# Shaping an antibody Fv against a thioredoxin family protein

The target was a thioredoxin family protein from Pseudomonadota: MNVRIIATHDCSHYRNLERELKDLAVVYEVLFVEDHPEIVERYSIRHSPSLVVDDEVVFRRQPTEDELRALFKRS

The starting binder was an antibody Fv: VH: EVTLKESGPALVKPTQTLTLTCTFSGFSLSTEGMSVGWIRQPPGKALEWLANIYWNDNKKYNPSLKNRLTISKDTSKNQVVLTMTNMDPVDTATYYCARGYGIRTSVWGQGTMVTVSS VL: DIQMTQSPSSLSASVGDRVTITCLASEDIWIFLAWYQQKPGKAPKLLIYATKSLESGVPSRFSGSGSGTDYTLTISSLQPEDFATYYCQQSLRFLYTFGGGTKVEIK

The predicted pose of the binder on its target:
């Protein structure tokens, strides 16, 4: 499972998303739009943070904890 | 230190093909995220992108000029080459090459003036 | 193509003045706006990328702001070396497009 946080360097909110993914034991990477313009074009990113899972944009906003648990099926 | 330098003819006759070479140092165009592009500026006018070539050999062209432009790279020589066919006096401009990394076009060559005239 | 409309086309100002230059995009370009300075006979120099991020070595009197379609370059206290032509550029997608330029002249 490939999990990516898409963010701007100036965004502080992606760090909260990192912490929530770590709490769920999800392996992820952070990609910054300033360094990866191809990802912005490919996924039509317009929000920091955005979450991509297996090449699909699953959130174009900061997700809630409940949404993340539902997505990663924490049971 | 990153540098780029444009080379090619200063004078071209109408209908001829212009060939410009960008020779650069201080970076490798094999590095992920790197690109080299060409921008021109007619005297007293705004800047216009012509073409861009990326580390993975993807190429982008100005769509109004795409039938006239070819961009290629030789990573072993640290060179990027632009050819522009069917030159016209309206193509008279200073031509720049520039290095991109991500969204930043941070290092430009000094530019070379190309005059298209009979 | 994304059109960039820059205003004013020229302005006259004195050393110490606050100068504001405006750039309008024909569509939402989010953060993907850059500003360049160009002096006669020289290549453009990148000042600001991603709307407000200063390139290394650029004085803090330069600042950028804006979102959506409306963007602004501000020089807080104009210095003698700041008399130049300034260009905005969208960096959202190729073809990257420039504004028409703003010439800042000595009053």
């Amino acid at each position: 499972m490939n999990v990516r946080i898409i963010a701007t360097h100036d965004c502080s909110h992606y760090r909260n998303l990192e912490r929530e993914l770590k709490d769920l034991a999800v392996v992820y990477e952070v990609l910054f739009v300033e360094d990866h313009p191809e990802i912005v074009e490919r996924y039509s990113i317009r929000h920091s943070p955005s979450l991509v899972v297996d090449d699909e944009v699953v959130f174009r906003r900061q997700p809630t904890e409940d949404e993340l648990r539902a997505l990663f099926k924490r049971s | 230190e990153v540098t780029l330098k444009e080379s090619g003819p200063a004078l071209v006759k109408p209908t001829q093909t212009l060939t410009l070479t960008c020779t650069f140092s201080g970076f490798s165009l094999s590095t992920e995220g790197m690109s080299v592009g060409w921008i021109r500026q007619p005297p007293g006018k705004a800047l216009e992108w012509l073409a861009n070539i990326y580390w993975n050999d993807n190429k982008k062209y100005n769509p109004s000029l795409k039938n006239r432009l070819t961009i290629s790279k030789d990573t072993s020589k640290n060179q990027v080459v632009l050819t522009m066919t069917n030159m016209d006096p309206v193509d008279t401009a200073t031509y720049y090459c520039a290095r991109g990394y991500g969204i930043r076009t941070s290092v430009w060559g000094q530019g070379t003036m190309v005059t298209v005239s009979s | 193509d994304i059109q960039m409309t820059q205003s004013p086309s020229s302005l006259s100002a004195s050393v110490g003045d606050r100068v504001t230059i405006t750039c309008l995009a024909s569509e939402d370009i989010w953060i993907f706006l850059a500003w360049y300075q160009q002096k006669p006979g020289k290549a453009p120099k990148l000042l600001i990328y991603a709307t407000k991020s200063l390139e290394s070595g650029v004085p803090s009197r330069f600042s950028g702001s804006g979102s959506g379609t409306d963007y602004t370059l501000t020089i807080s206290s104009l210095q003698p070396e700041d008399f130049a032509t300034y260009y905005c550029q969208q960096s959202l997608r190729f073809l990257y497009t420039f504004g028409g330029g703003t010439k800042v002249e000595i009053k």

Numbering is sequential along each chain, following no antibody scheme, and binder residues are labelled VH or VL. All structures and outcomes were computed predictions, with nothing measured in a laboratory.

The target site combined a largely helical, acid-rich stretch from Val33 to Glu41 with loop residues Thr8, Asp10 and Ile45 to Ser48. The starting Fv met it through the three VL loops and CDR-H3. Each round made substitutions in the parent, the best design so far, and was compared with it.

## 1. VH Y101F and VL F32W

VH Tyr101 in CDR-H3 grazed target Glu34 and Asp35, while VL Phe32 in CDR-L1 rested on target Val33 and Val40. The pair was predicted to diminish binding greatly. No reliable complex emerged, so new contacts could not be read. The larger indole may have crowded the valines, though the lost hydroxyl could also have mattered.

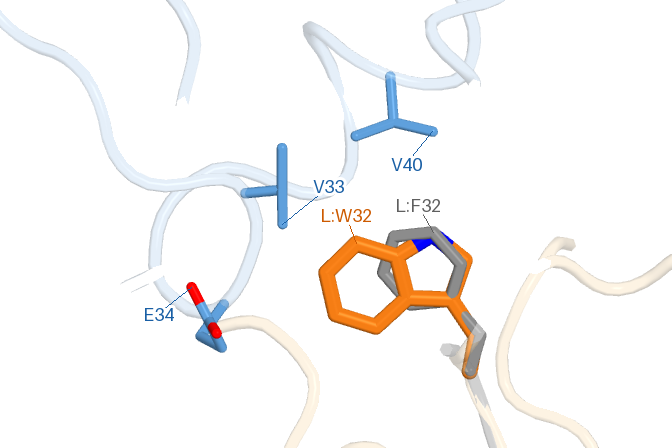
VL F32W overlaid on the parent's pose, with the old side chain gray, the new one orange, and target Val33, Glu34 and Val40 blue. Here and below, any dashes link polar atoms that lie close in one sampled model; a bond that most other predictions lack is treated as absent in the text.

## 2. VH I103L and VL W30S

VH Ile103 in CDR-H3 lay against target Glu34 and Pro37, sharing a backbone-to-backbone hydrogen bond with the former. VL Trp30 in CDR-L1 covered target Thr8, Val33 and Ile45 to Ser48. This variant ranked far lower and could not be placed with confidence. Serine offers little of an indole's surface, a plausible cause, but leucine's different branching may have contributed.

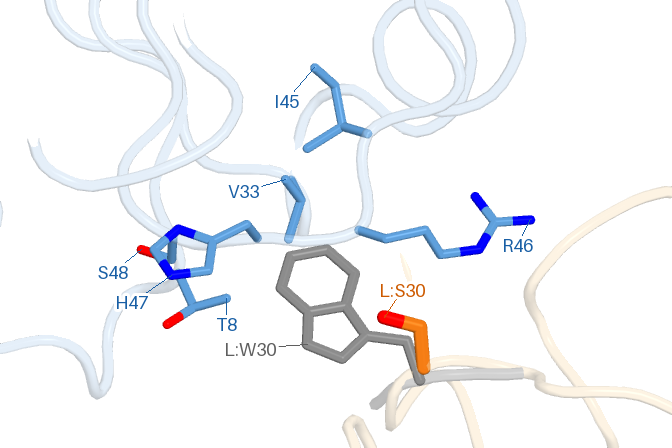
VL W30S on the parent's pose, with target Thr8, Val33 and Ile45 to Ser48.

## 3. VL W30S and VL L92W

Serine again replaced the broadly contacting VL Trp30, while tryptophan replaced VL Leu92, a CDR-L3 residue leaning on target Arg46. Together they were expected to reduce affinity sharply. The binding geometry was uncertain, and a tryptophan added on a neighbouring loop apparently could not make up for the one removed.

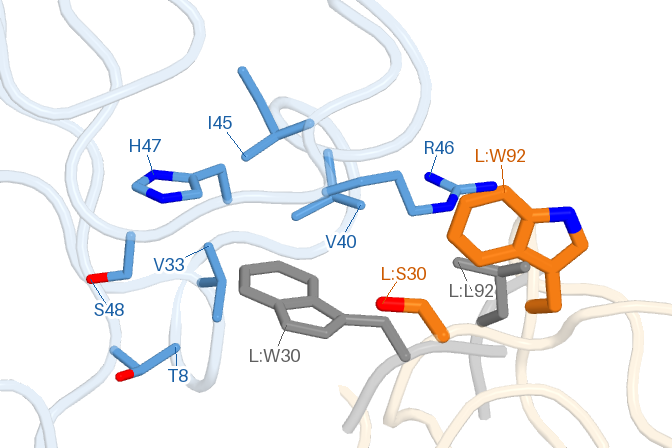
VL W30S and L92W on the parent's pose, near target Val33, Val40 and Ile45 to Ser48.

## 4. VL I31F and VL A50Y

VL Ile31 in CDR-L1 touched target Thr8 and Glu34, and VL Ala50 in CDR-L2 just reached that glutamate. The design ranked well below the parent, with no dependable placement. Two new aromatic rings may have been too bulky for the space around target Glu34.

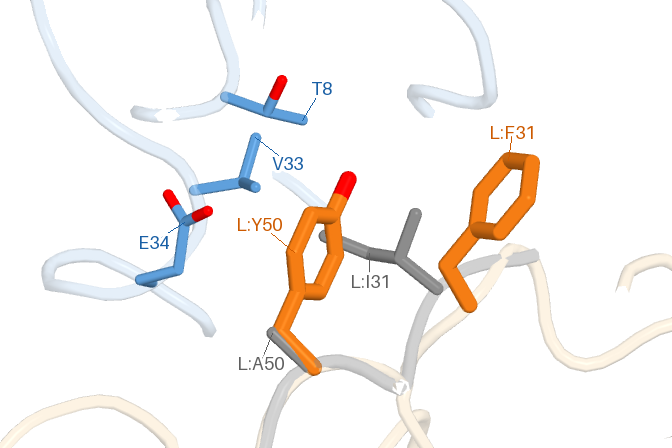
VL I31F and A50Y on the parent's pose, with target Thr8, Val33 and Glu34.

## 5. VH K60E and VH G102W

VH Lys60 in CDR-H2 brushed target Glu41, and VH Gly102 in CDR-H3 skimmed target Glu34, Asp35 and Pro37. These substitutions were predicted to diminish binding severely. Without a trustworthy complex, two explanations remained plausible: the new glutamate repelled target Glu41, or tryptophan did not fit where glycine had allowed a close approach.

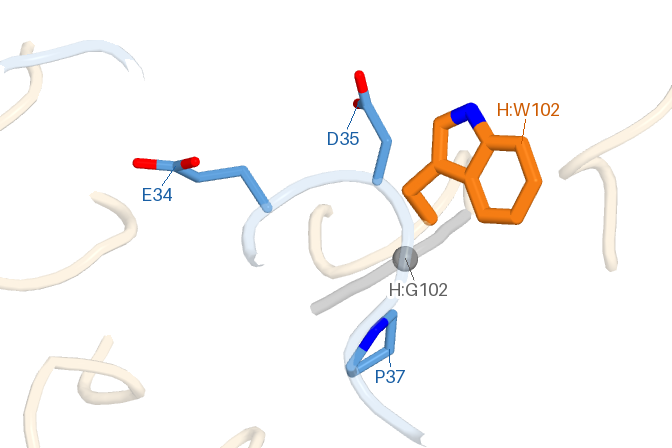
VH G102W beside target Glu34, Asp35 and Pro37.

## 6. VL W30D and VL F94G

VL Trp30 lay along the target loop around Arg46, whereas VL Phe94 in CDR-L3 had no consistent contact. The result ranked far lower, and its interface was unresolved. Aspartate probably could not replace the indole's packing, even near an arginine, and glycine may have loosened CDR-L3.

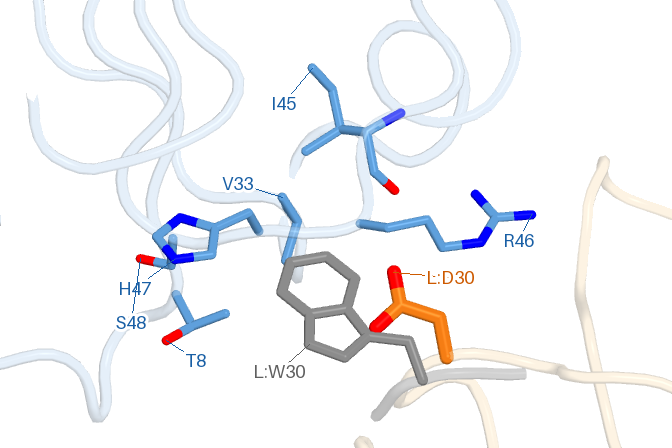
VL W30D on the parent's pose, with target Thr8, Val33 and Ile45 to Ser48.

## 7. VL I31P and VL R93F

VL Ile31 contacted target Thr8 and Glu34, while VL Arg93 in CDR-L3 held its positive charge near that of target Arg46. The combination was expected to reduce affinity greatly, and no convincing bound arrangement appeared. Proline may have distorted CDR-L1, outweighing any relief of charge repulsion.

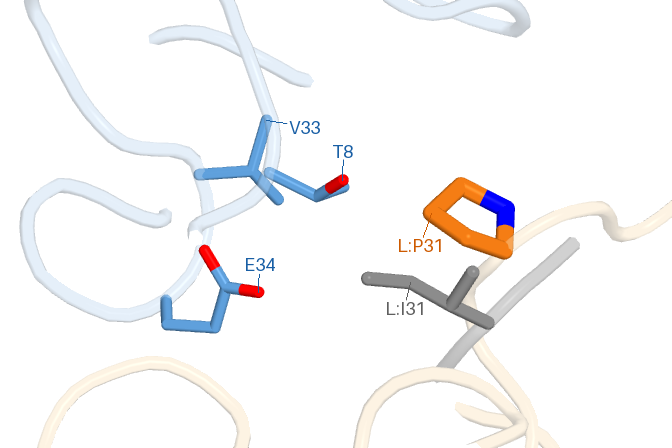
VL I31P beside target Thr8, Val33 and Glu34.

## 8. VL I31F and VL K52L

VL Ile31 sat against target Thr8 and Glu34, and VL Lys52 in CDR-L2 formed a salt bridge with target Asp10. Replacing both was predicted to diminish binding steeply. The new contacts were uncertain, but leucine cannot form a salt bridge, and that loss may have compounded crowding by phenylalanine.

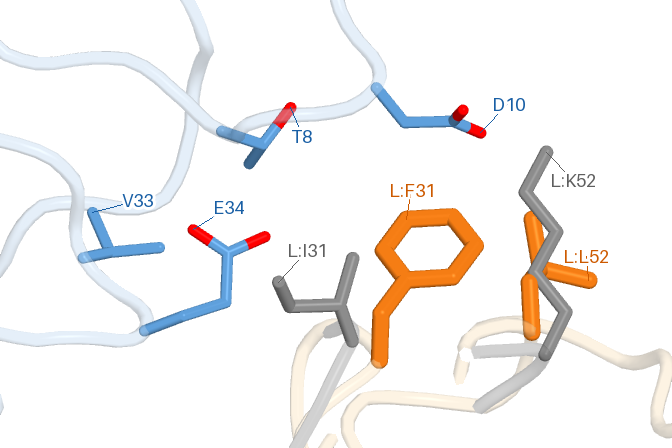
VL I31F and K52L on the parent's pose, with target Thr8, Asp10, Val33 and Glu34.

## 9. VL I31Y and VL F32R

These neighbours faced different patches: VL Ile31 met target Thr8 and Glu34, and VL Phe32 met target Val33 and Val40. The variant ranked much lower and lacked a credible docking position. A charged arginine probably suited the nonpolar valines poorly, and tyrosine may have been too large for its place.

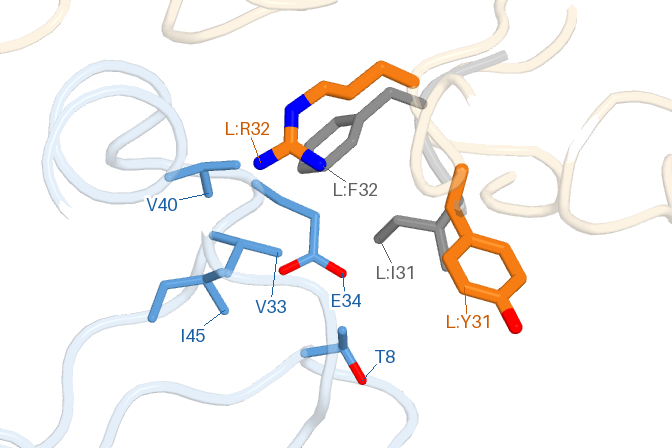
VL I31Y and F32R on the parent's pose, with target Thr8, Val33, Glu34, Val40 and Ile45.

## 10. VL W30E and VL F32Y

VL Trp30 and VL Phe32 both touched target Val33, within a nonpolar patch that included Val40 and Ile45. Their substitution was expected to reduce affinity heavily. No firm structure resulted, but bringing a carboxylate and a hydroxyl onto this patch would likely have stripped water from groups that prefer to keep it.

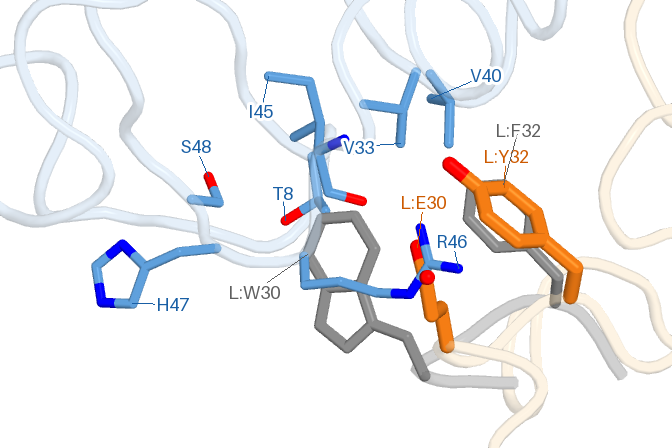
VL W30E and F32Y on the parent's pose, near target Val33, Val40 and Ile45 to Ser48.

## 11. VL W30L and VL A50R

VL Trp30 spanned target Thr8, Val33 and the Arg46 loop, while VL Ala50 lightly touched target Glu34. This pair ranked far beneath the parent and left the binding mode undefined. Leucine may have been too small despite being hydrophobic, or arginine too long despite complementing the glutamate's charge.

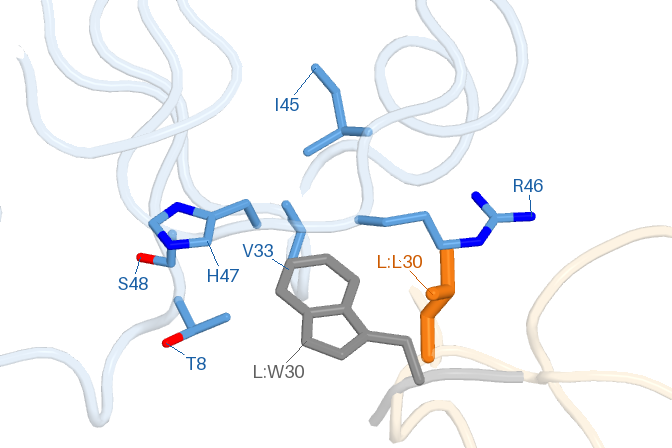
VL W30L on the parent's pose, with target Thr8, Val33 and Ile45 to Ser48.

## 12. VH I103V and VL I31P

Both isoleucines flanked target Glu34, with VH Ile103 also on target Pro37 and VL Ile31 on target Thr8. The changes were predicted to diminish binding greatly, and no contacts could be assigned reliably. Proline was a suspect, as in round 7, although the shorter valine could also have given up packing.

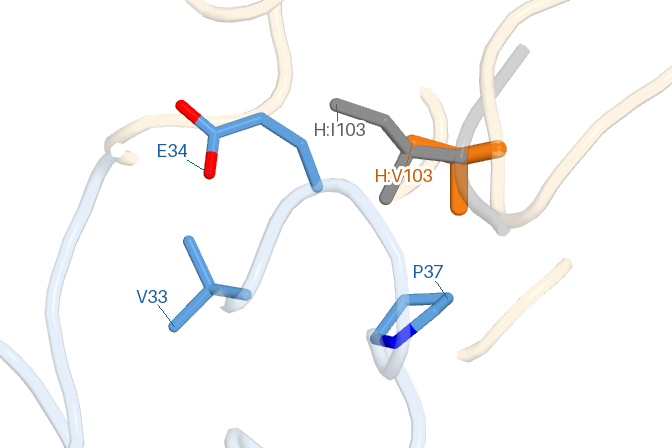
VH I103V beside target Val33, Glu34 and Pro37.

## 13. VH G102Y and VL W30E

VH Gly102 passed close to target Glu34, Asp35 and Pro37, and VL Trp30 stretched from target Val33 to the Arg46 loop. The design ranked much lower, without a settled orientation. Added bulk in CDR-H3 and lost aromatic surface in CDR-L1 were both plausible causes.

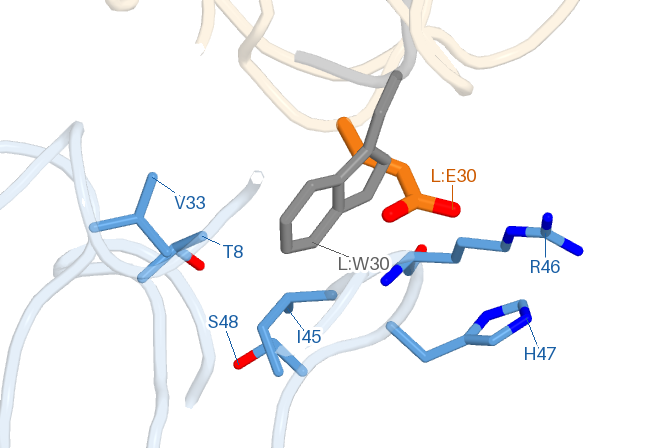
VL W30E beside target Thr8, Val33 and Ile45 to Ser48.

## 14. VH Y101K and VL L92D

VH Tyr101 made glancing contact with target Glu34 and Asp35, and VL Leu92 rested against target Arg46. The pair was predicted to boost binding, and this variant became the parent.

VL Asp92 formed a salt bridge with target Arg46, while VH Lys101 only grazed target Glu34. Elsewhere, VL Ile31 gained contact with target Val33, and VL Phe94 settled on target Pro37 and Glu38. The salt bridge was an appealing explanation, but lysine may also have suited the acidic surface, and neither substitution was tested alone.

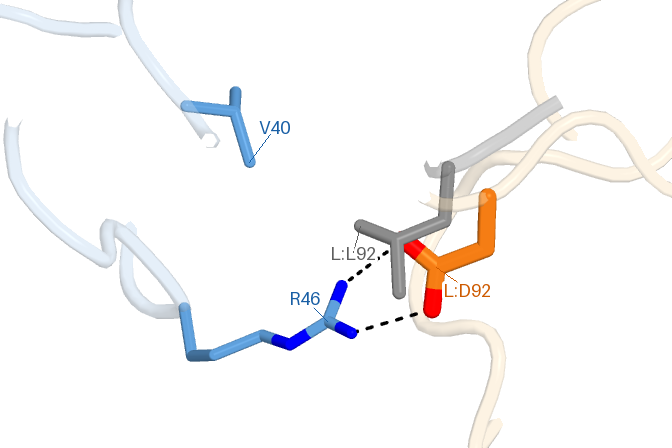
VL L92D beside target Val40 and Arg46.

## 15. VH K60L and VH G102F

In the new parent, VH Lys60 still just reached target Glu41, and VH Gly102 brushed target Glu34, Asp35 and Pro37. These substitutions were expected to reduce affinity sharply, and the complex could not be modelled confidently. As in round 5, the likely costs were a ring in a tight space and a positive charge lost near a glutamate.

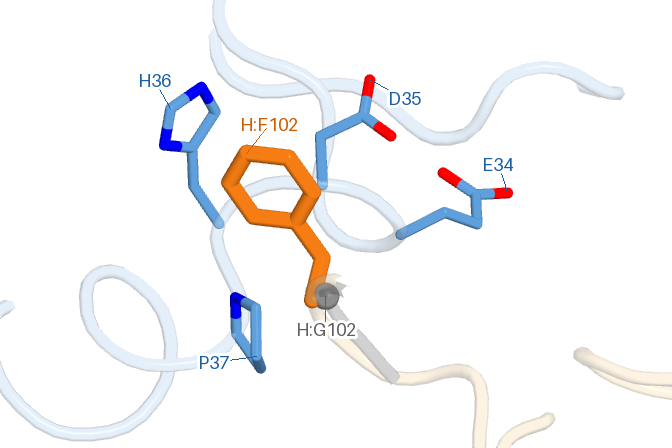
VH G102F on the parent's pose, with target Glu34, Asp35, His36 and Pro37.

## 16. VL I29V and VL F94M

VL Ile29 in CDR-L1 had only marginal contact with target Arg46, while VL Phe94 now lay on target Pro37, Glu38 and Glu41. The variant ranked far higher and was carried forward as the parent.

VL Val29 and VL Met94 kept their predecessors' partners, and VL Ile31 lost its contact with target Val33. The contacts therefore did not explain the gain. Flexible methionine may have fitted the helix better, or valine may have subtly repositioned CDR-L1.

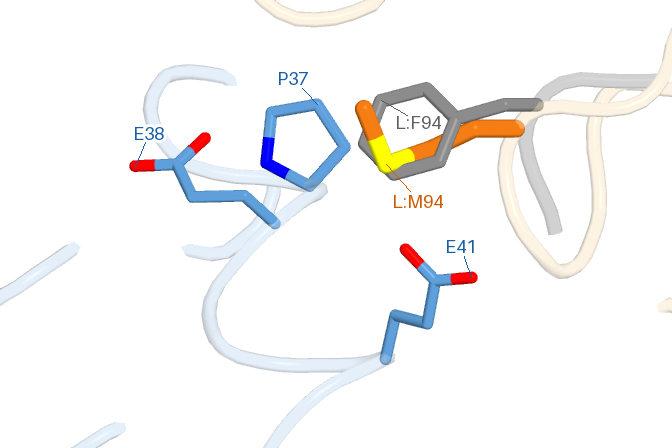
VL F94M beside target Pro37, Glu38 and Glu41.

## 17. VH I103S and VL W30Y

VH Ile103 held its backbone hydrogen bond to target Glu34 and pressed on that residue and Pro37. VL Trp30 covered target Thr8, Val33 and Ile45 to His47. Exchanging them was predicted to diminish binding greatly.

VH Ser103 kept the backbone bond and added a hydrogen bond to the backbone of target Glu34, but lost the packing. VL Tyr30 touched target Val33, Val40 and Arg46, giving up Thr8, Ile45 and His47. VL Ile31 picked up target Val33 and Glu34, and VL Phe32 reached target Pro37. These additions apparently could not repay the packing lost at the two substituted positions.

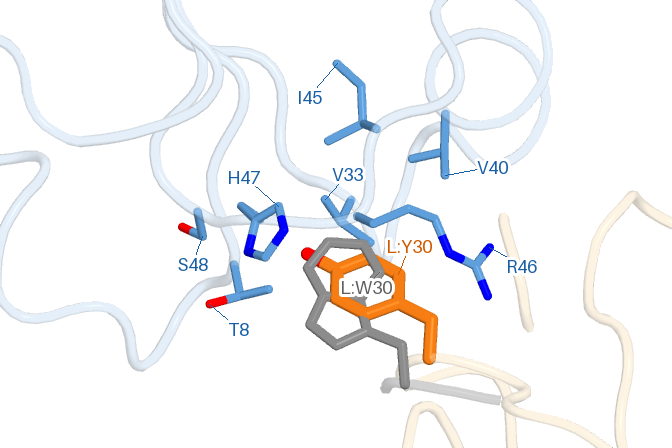
VL W30Y beside target Thr8, Val33, Val40 and Ile45 to Ser48.

## 18. VH K60D and VL A50V

In this parent, VH Lys60 formed a salt bridge with target Glu41, and VL Ala50 faintly touched target Glu34. The design ranked far lower and gave no reliable complex. Aspartate probably turned an attraction into a repulsion, while the branched valine may have crowded its surroundings.

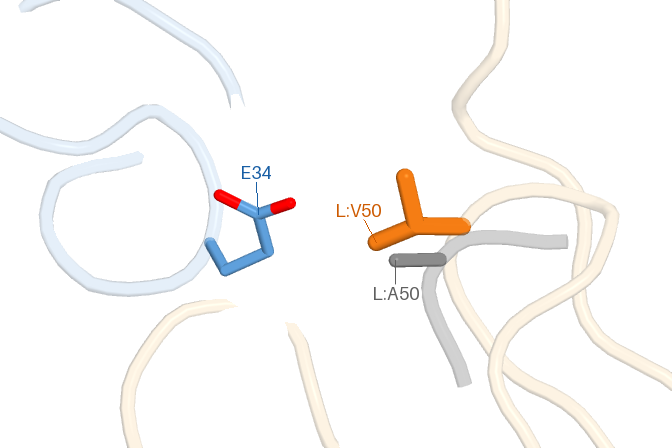
VL A50V beside target Glu34.

## The resulting design

The best design came from round 16: VH: EVTLKESGPALVKPTQTLTLTCTFSGFSLSTEGMSVGWIRQPPGKALEWLANIYWNDNKKYNPSLKNRLTISKDTSKNQVVLTMTNMDPVDTATYYCARGKGIRTSVWGQGTMVTVSS VL: DIQMTQSPSSLSASVGDRVTITCLASEDVWIFLAWYQQKPGKAPKLLIYATKSLESGVPSRFSGSGSGTDYTLTISSLQPEDFATYYCQQSDRMLYTFGGGTKVEIK

It carried VH Y101K with VL I29V, L92D and F94M, ranked far higher than the start, and had a confidently predicted interface.

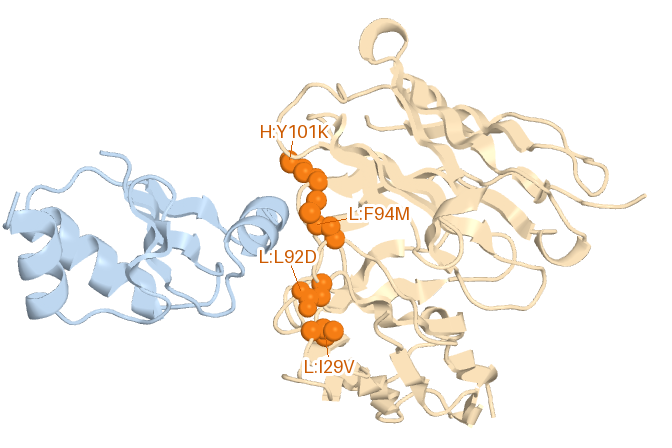
The whole final complex, with the target pale blue, the binder pale orange, and side chains that differ from the start as orange spheres.

## What this target wants from a binder

The predictions favored a hydrophobic core: a broad indole at VL Trp30 across target Thr8, Val33 and Ile45 to His47, a nonpolar ring at VL Phe32 on target Val33 and Val40, and an aliphatic VL Ile31 on target Thr8. Along the helical stretch, they favored VH Ile103 against target Glu34 and Pro37, with its backbone hydrogen bond, and a flexible VL Met94 on target Pro37, Glu38 and Glu41, which arrived together with VL Val29.

Around that core, they favored complementary charges: VL Lys52 with target Asp10, VH Lys60 with target Glu41, and VL Asp92 with target Arg46.

Because substitutions always came in pairs, single-position lessons remained inferences. With that caution, the predictions argued against shrinking VL Trp30, replacing VL Phe32 or VH Ile103, putting proline or a ring at VL position 31, enlarging VH Gly102 or VL Ala50, and removing the lysines that faced the target's acidic residues.